# Designing a minibinder for ribosomal protein uS2

A phenylalanine on a strand marks this site on the small ribosomal subunit protein uS2 from Bacteroidota. Around it lie leucines, a methionine and a valine, interspersed with polar and charged side chains.

Target sequence: MQTPSHKELLDAGCHFGHMKRKWNPKMSPYIFMERKGIHVIDLNRTIEGLETAAKALRQMAKSGKKIMFVGTKKQAREIISEAAKSVGMPYVTDRWLGGMMTNFSTIRQSIRKMQKIQTMLNDGSLDNITKKERLTMTRTHTKLDRVFGGMAQLNRLPNALFILDINHEHLAVAEATRLGIKTVGVVDTNSDPTKVDFAIPANDDASKSIKIITDYLVDAIKEGLAERSQNKDERAKKEETSA

The starting minibinder has 94 residues and meets the site with its first two helices.

Starting sequence: HHIYSVEELKSLVIMYLEQGWNIAKALAEAGKLPYAEEVQRQFGELWDRLVAAKTEEELMAILRELIRLVGKMVRYSPAARRLYKKLKELEAAQ

The two are predicted to dock like this:
């Protein structure tokens, strides 16, 4: 995979920050200049952040670790969920509920409930209930799936989070920090970049910016997963020849 | 001989302008750059032109102005001297 060029990042609007008055001073190392009252993010720092984050995510994927994608902003929901699905990773895109990680045992109960309802809807065990009861169960499943569907594969906590807009997703950041879970975060000029392990300074509002960043990290994860598959094949070959 | 495409050239000029600005800012904060406000203003105006640029001809004009701006800093910064060399090499390649 290739790191996006300066032109590609510029065209996607990755360099547009927030108004100067809304900035977090800890973003100072990532701000290039101010133009027309808006901070401009230094694209060299964006590229450095992307490369560092991609290397970390590639290694995690190679090791079989789970990376949960988090992005609940309206313009990010589909981009983040489709990205996670493309690499078989969990995601949260509807809303982050307090305790999703720090009270994971309770969250697992909701996931199990969702899965039980799905099974009942599929196998006809609902044939003996009223139409109203069937509709209620379908609505309950739909609500649970919207919030928890992306977490259904999780039998245990993920090893890392990729977080789009760490300020917007501050609960997810706080929970990951408490639990010692690694964080990769897109940070705009109004965010504290020291709250995550791997900060990517970039515009976190423009859908093109969200897309180009997310796609690059997905490609890194795909490379890590491919390396993992190759290592398993090589280990199997060595065991055959040793026997 | 045109080694770089328009897209490649624009990416390189963006990268080098950002490097030049960061040097100018550091020198200004240290009190080491004569006429620092004017130099920084000229970098800002050059950035506005760069964002809007679409043709090789526009990018080359911007590159030449960037060379002149960085040239004002070479006496005060080894990083500016190195950047100046890189910019001249880019100009010659196009």
């Amino acid at each position: 995979m290739q790191t996006p060029s300066h032109k590609e990042l510029l065209d996607a609007g990755c360099h547009f920050g927030h108004m100067k008055r809304k900035w977090n001073p800890k973003m100072s190392p990532y701000i290039f200049m101010e133009r027309k009252g808006i901070h401009v993010i230094d694209l060299n720092r964006t590229i450095e952040g992307l490369e560092t984050a991609a290397k970390a995510l590639r290694q995690m994927a190679k090791s079989g670790k789970k990376i949960m994608f988090v992005g609940t902003k309206k313009q990010a929901r589909e981009i983040i969920s489709e990205a996670a699905k493309s690499v078989g990773m969990p995601y949260v895109t509807d809303r982050w509920l307090g305790g999703m990680m720090t009270n994971f045992s309770t969250i697992r109960q909701s996931i199990r409930k969702m899965q039980k309802i799905q099974t009942m809807l599929n196998d006809g065990s609902l044939d003996n209930i009223t139409k109203k009861e069937r509709l209620t169960m379908t609505r309950t499943h739909t609500k649970l799936d919207r919030v928890f569907g992306g977490m259904a594969q999780l039998n245990r906590l993920p090893n890392a989070l990729f977080i789009l807009d760490i300020n917007h997703e501050h609960l997810a950041v706080a929970e990951a920090t408490r639990l010692g879970i690694k964080t990769v975060g897109v940070v705009d000029t109004n965010s504290d970049p020291t709250k995550v392990d791997f900060a990517i300074p970039a515009n976190d509002d423009a859908s093109k910016s969200i897309k180009i960043i997310t796609d690059y990290l997905v490609d890194a994860i795909k490379e890590g997963l491919a390396e993992r598959s190759q290592n398993k094949d090589e280990r199997a070959k060595k065991e055959e020849t040793s026997a | 001989h045109h080694i770089y495409s328009v897209e490649e050239l624009k990416s390189l000029v963006i990268m080098y302008l950002e490097q030049g600005w960061n040097i100018a800012k550091a020198l200004a904060e240290a009190g080491k750059l004569p006429y620092a406000e004017e130099v920084q203003r000229q970098f800002g105006e050059l950035w506005d032109r760069l964002v809007a640029a679409k043709t090789e001809e526009e990018l080359m004009a911007i590159l030449r102005e960037l060379i002149r701006l960085v040239g004002k800093m070479v006496r005060y910064s080894p990083a500016a001297r190195r950047l100046y060399k890189k910019l001249k090499e880019l100009e010659a390649a196009q």

All structures and outcomes here are computed, and none has been confirmed by experiment. Each design makes one replacement in the baseline, meaning the best design so far, and is compared with it.

## The contact face of helix 1

What happens on changing the binder's Ser11 to His? The serine hydrogen-bonds to target Ser5 and the backbone of target Lys7.

Result: The design scores far below the baseline. The binder can no longer be placed reliably on the target, perhaps because a ring cannot fit where a small hydroxyl approaches the backbone.

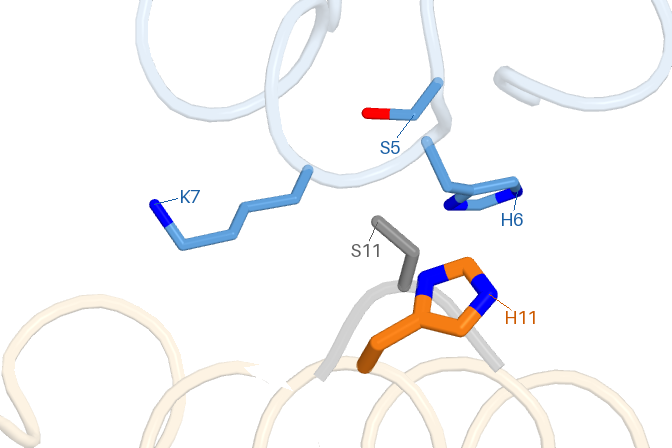
Ser11 to His, with the old side chain in gray, the new one in orange, and target Ser5, His6 and Lys7 in blue. These views use one predicted model apiece and draw its polar contacts as dashes; the text counts only contacts that most of the models share.

The binder's Ile14 rests against target His6 and Leu10. How does Ile14 to Pro fare?

Result: Predicted affinity is much lower, and the binding position is uncertain. Proline lacks the amide hydrogen that a helix relies on, so it probably distorts helix 1 while also removing nonpolar contact.

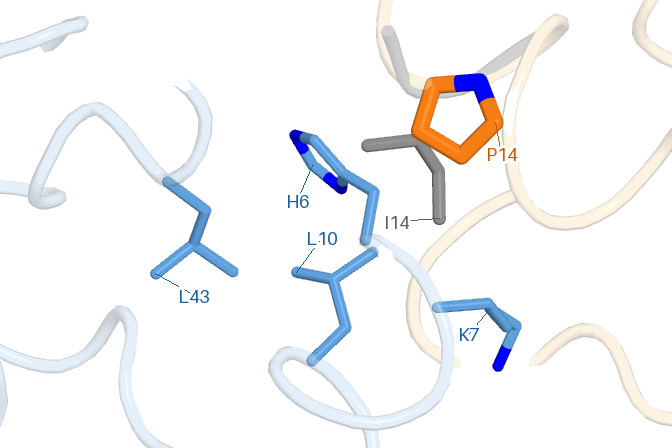
Ile14 to Pro beside target His6, Lys7, Leu10 and Leu43.

What does Glu18 to Trp do? This binder glutamate touches target Phe32 and Leu43, hydrogen-bonds to Asn44 and the backbone of Leu43 and Asn44, and lies near the similarly charged Asp42.

Result: The replacement is expected to hurt greatly. No dependable arrangement of the complex emerges, and the indole may simply be too large for the space.

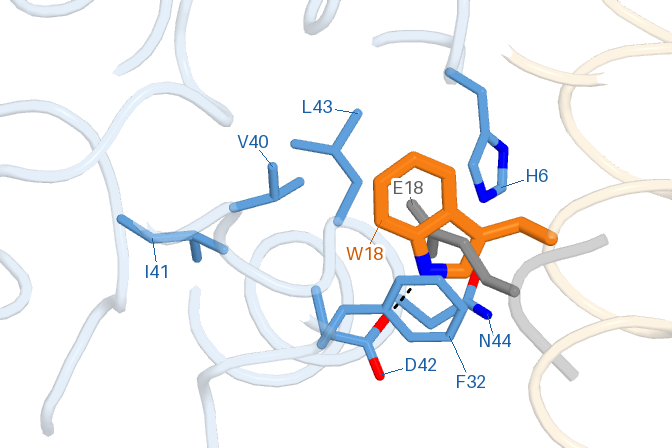
Glu18 to Trp among target Phe32, Asp42, Leu43 and Asn44.

The binder's Lys10 lies against target Lys7. What comes of Lys10 to Trp?

Result: It is predicted to weaken binding sharply, leaving the binder's placement unresolved. A flexible chain may fit here where a rigid ring cannot, though the lysine's contact hardly explains so large an effect.

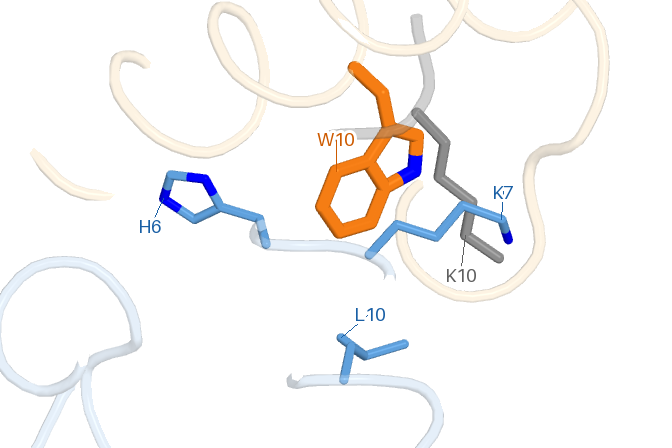
Lys10 to Trp near target His6, Lys7 and Leu10.

How about Met15 to Asn, where the binder's methionine touches target His6?

Result: This design scores above the baseline and takes its place. Asn15 keeps the His6 contact and adds a hydrogen bond to target Asn44, the likely source of the gain.

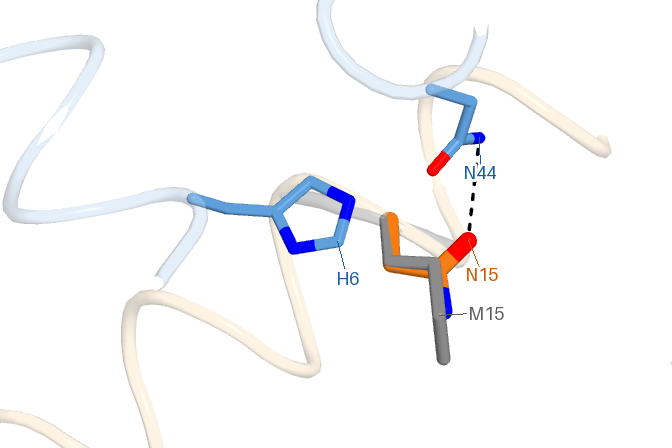
Met15 to Asn with target His6 and Asn44.

The binder's Glu7 sits against target Lys7. What is the effect of shortening Glu7 to Asp?

Result: Predicted affinity is higher, and Asp7 is carried forward with Asn15. The aspartate still touches Lys7 and now forms a salt bridge with it, suggesting that the shorter chain positions the same charge better.

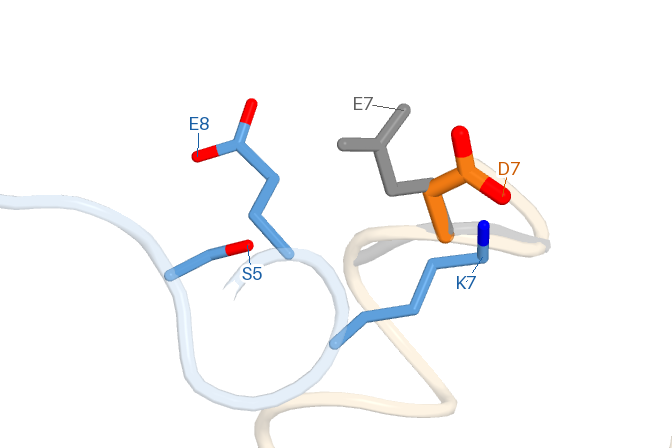
Glu7 to Asp beside target Ser5, Lys7 and Glu8.

## The target's strands and N-terminal helix

On binder helix 2, Gly44 only grazes target Met33 and Arg35. What follows from Gly44 to Tyr?

Result: The design falls far below the baseline in score. Tyrosine makes fuller contact with both residues, so lost contact is not the explanation. Its bulk may disturb how helix 2 approaches the strand.

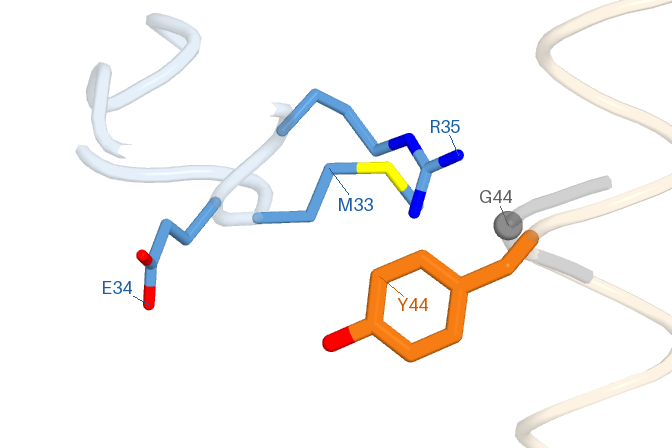
Gly44 to Tyr opposite target Met33, Glu34 and Arg35.

What about Trp21 to Lys on helix 1? The binder's tryptophan lies against target Phe32 and Met33 and hydrogen-bonds to the Phe32 backbone.

Result: Binding is predicted to weaken greatly, and the model cannot settle on a placement. Lysine can donate a hydrogen bond, but presumably cannot stand in for the indole's broad nonpolar face.

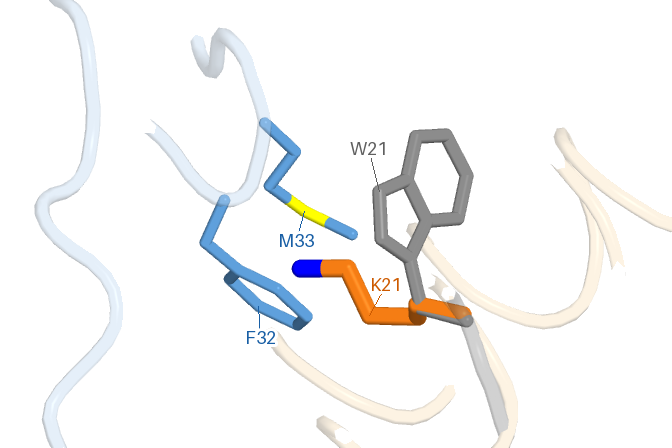
Trp21 to Lys, laid onto the earlier design's pose, with target Phe32 and Met33.

In the current baseline, binder Ser11 touches target His6 and hydrogen-bonds to the Lys7 backbone. How does Ser11 to Trp compare?

Result: Predicted affinity is far lower, with no trustworthy geometry for the complex. Together with the histidine design, this suggests that position 11 needs a small side chain, its hydroxyl, or both.

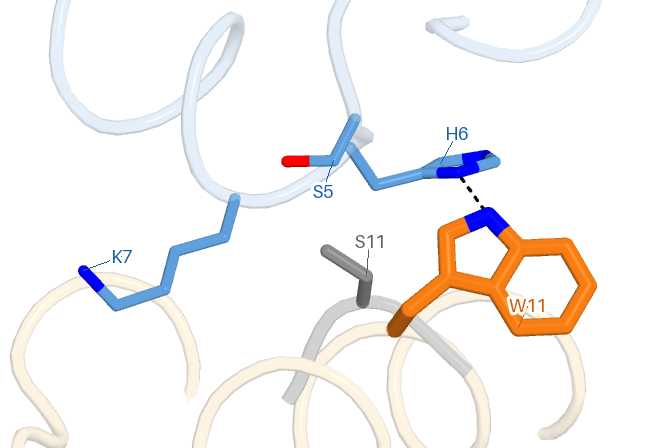
Ser11 to Trp next to target Ser5, His6 and Lys7.

What does Gly44 to Ile do, given the binder glycine's faint contact with target Met33 and Arg35?

Result: It is expected to hurt, though less than tyrosine does. Isoleucine also rests against both residues, so the two designs imply that added bulk here costs more than the contact returns.

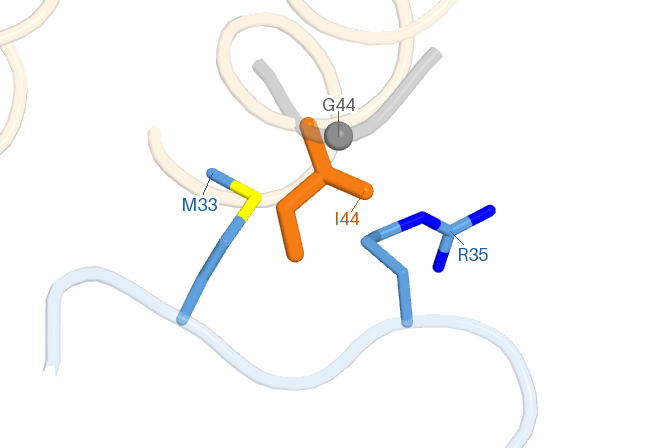
Gly44 to Ile facing target Met33 and Arg35.

The neighboring binder residue, Glu45, just brushes target Arg35. What happens with Glu45 to Trp?

Result: The design scores about level with the baseline, and Glu45 stays. Tryptophan scarcely reaches Arg35 either, which probably explains why such different chemistry matters so little.

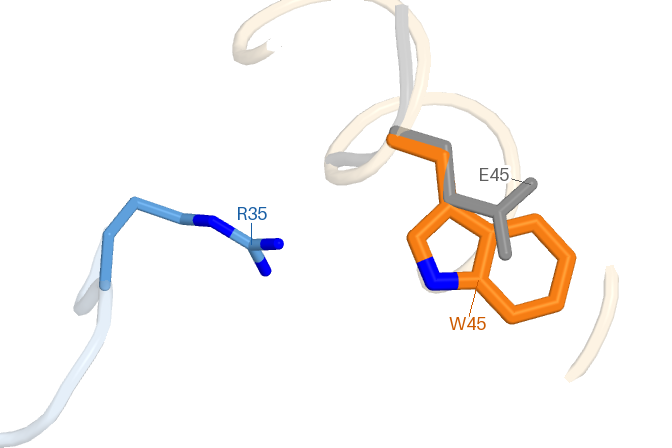
Glu45 to Trp near target Arg35.

## Around target Leu43 and Leu10

How does Glu18 to Ile fare? The binder's glutamate now touches target Phe32, Leu43 and the negatively charged Asp42, and retains its hydrogen bonds to Asn44 and the backbone of Leu43 and Asn44.

Result: The replacement is predicted to strengthen binding greatly, and Ile18 joins the baseline. It keeps contact with Phe32 and Leu43 while losing the hydrogen bonds. Relief from repulsion by Asp42, along with a better match to nonpolar neighbors, seems to outweigh that loss.

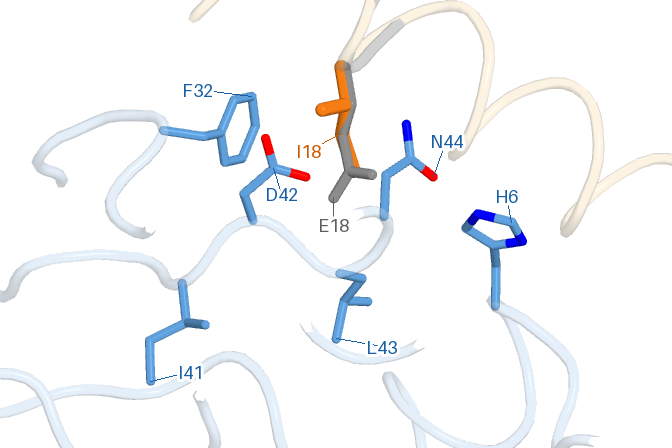
Glu18 to Ile among target Phe32, Asp42, Leu43 and Asn44.

With binder Ile18 set against target Phe32 and Leu43, what is the effect of Ile18 to Tyr?

Result: This design scores far below the new baseline. Tyrosine touches target His6, Phe32, Asp42 and Leu43 and hydrogen-bonds to the Leu43 backbone. Elsewhere, binder Trp47 gains contact with target Arg35, while binder Ile14 loses target Leu10. The ring appears to shift the interface, consistent with the size limit that tryptophan suggests here.

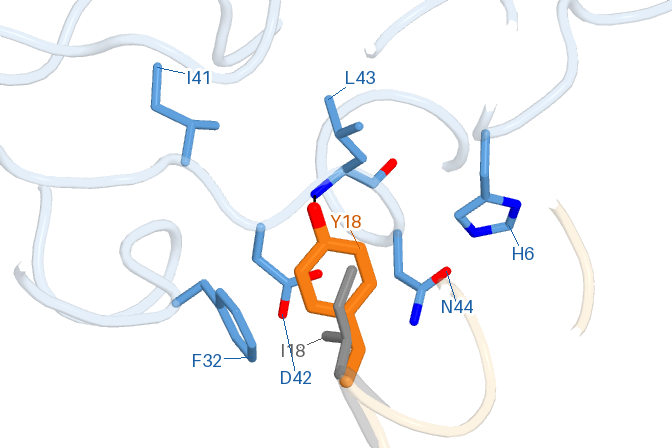
Ile18 to Tyr with target His6, Phe32, Asp42 and Leu43.

On helix 2, the binder's Val51 makes only glancing contact with target Leu10. What comes of Val51 to Glu?

Result: Predicted affinity is essentially unchanged, so Val51 remains. The glutamate gains a hydrogen bond to target His15, whose benefit may be offset by the cost of shedding water.

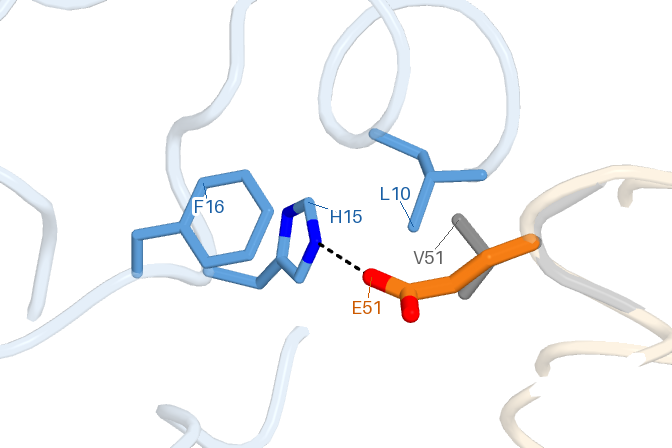
Val51 to Glu near target Leu10, His15 and Phe16.

## Around target Lys7 and His6

What does Asp7 to Phe do, where the binder's aspartate touches target Lys7 and forms a salt bridge with it?

Result: It is expected to hurt severely, and where the binder sits becomes unclear. Unlike aspartate or glutamate, phenylalanine offers the lysine no opposite charge, a likely reason for the drop.

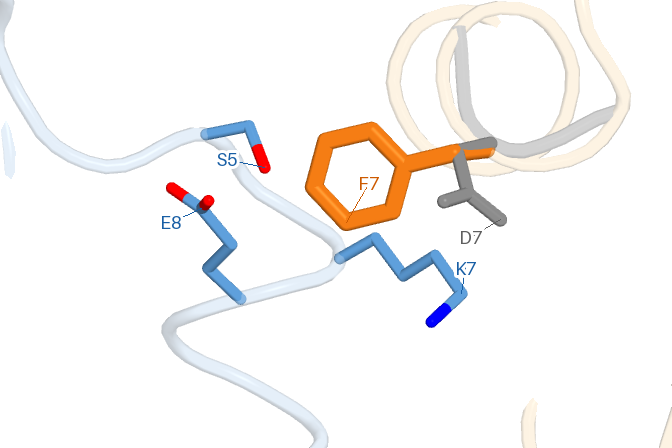
Asp7 to Phe, laid onto the earlier design's pose, with target Ser5, Lys7 and Glu8.

Binder Asn15 touches target His6 and hydrogen-bonds to target Asn44. How does Asn15 to Tyr compare?

Result: The two designs score about the same, and Asn15 is kept. Tyr15 contacts His6 and Asn44 and hydrogen-bonds to Asn44 through its own backbone, while binder Ile18 also reaches Asn44. Engaging that target residue, as both asparagine and tyrosine do, may matter more here than size.

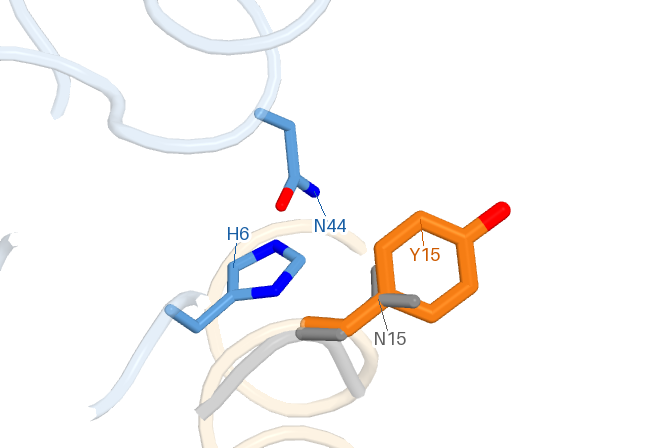
Asn15 to Tyr beside target His6 and Asn44.

## The whole interface

The best design combines Met15 to Asn, Glu7 to Asp and Glu18 to Ile. Its predicted affinity is far higher than that of the start, and its interface is modelled with confidence.

Final sequence: HHIYSVDELKSLVINYLIQGWNIAKALAEAGKLPYAEEVQRQFGELWDRLVAAKTEEELMAILRELIRLVGKMVRYSPAARRLYKKLKELEAAQ

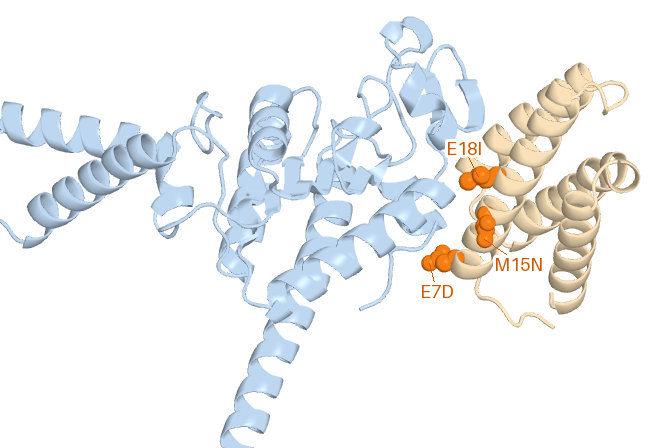
The final complex, with the target in pale blue, the binder in pale orange, and the side chains that differ from the start as orange spheres.

The predictions favor a nonpolar center built around target Phe32. Binder Leu17, Ile18, Trp21 and Trp47 all touch that ring, while Ile14 and Trp47 cover target Leu10. Position 18 does best with a medium-sized aliphatic side chain, and position 21 with an indole that supplies both surface and a hydrogen bond.

Around this center, they favor a short acid at binder position 7 for target Lys7, a serine at 11 for the Lys7 backbone, and a residue at 15 that hydrogen-bonds to target Asn44. Binder Asn22 and Asp48 pair with target Asp42 and Arg35, respectively, although these two, like Leu17 and Trp47, are never varied. Positions 45 and 51 tolerate the one replacement tried at each.

On the binder, the predictions argue against large rings at 7, 10, 11 and 18, proline at 14, lysine at 21, added bulk at Gly44, and an acid at 18 beside target Asp42, even when such choices offer extra contacts or hydrogen bonds.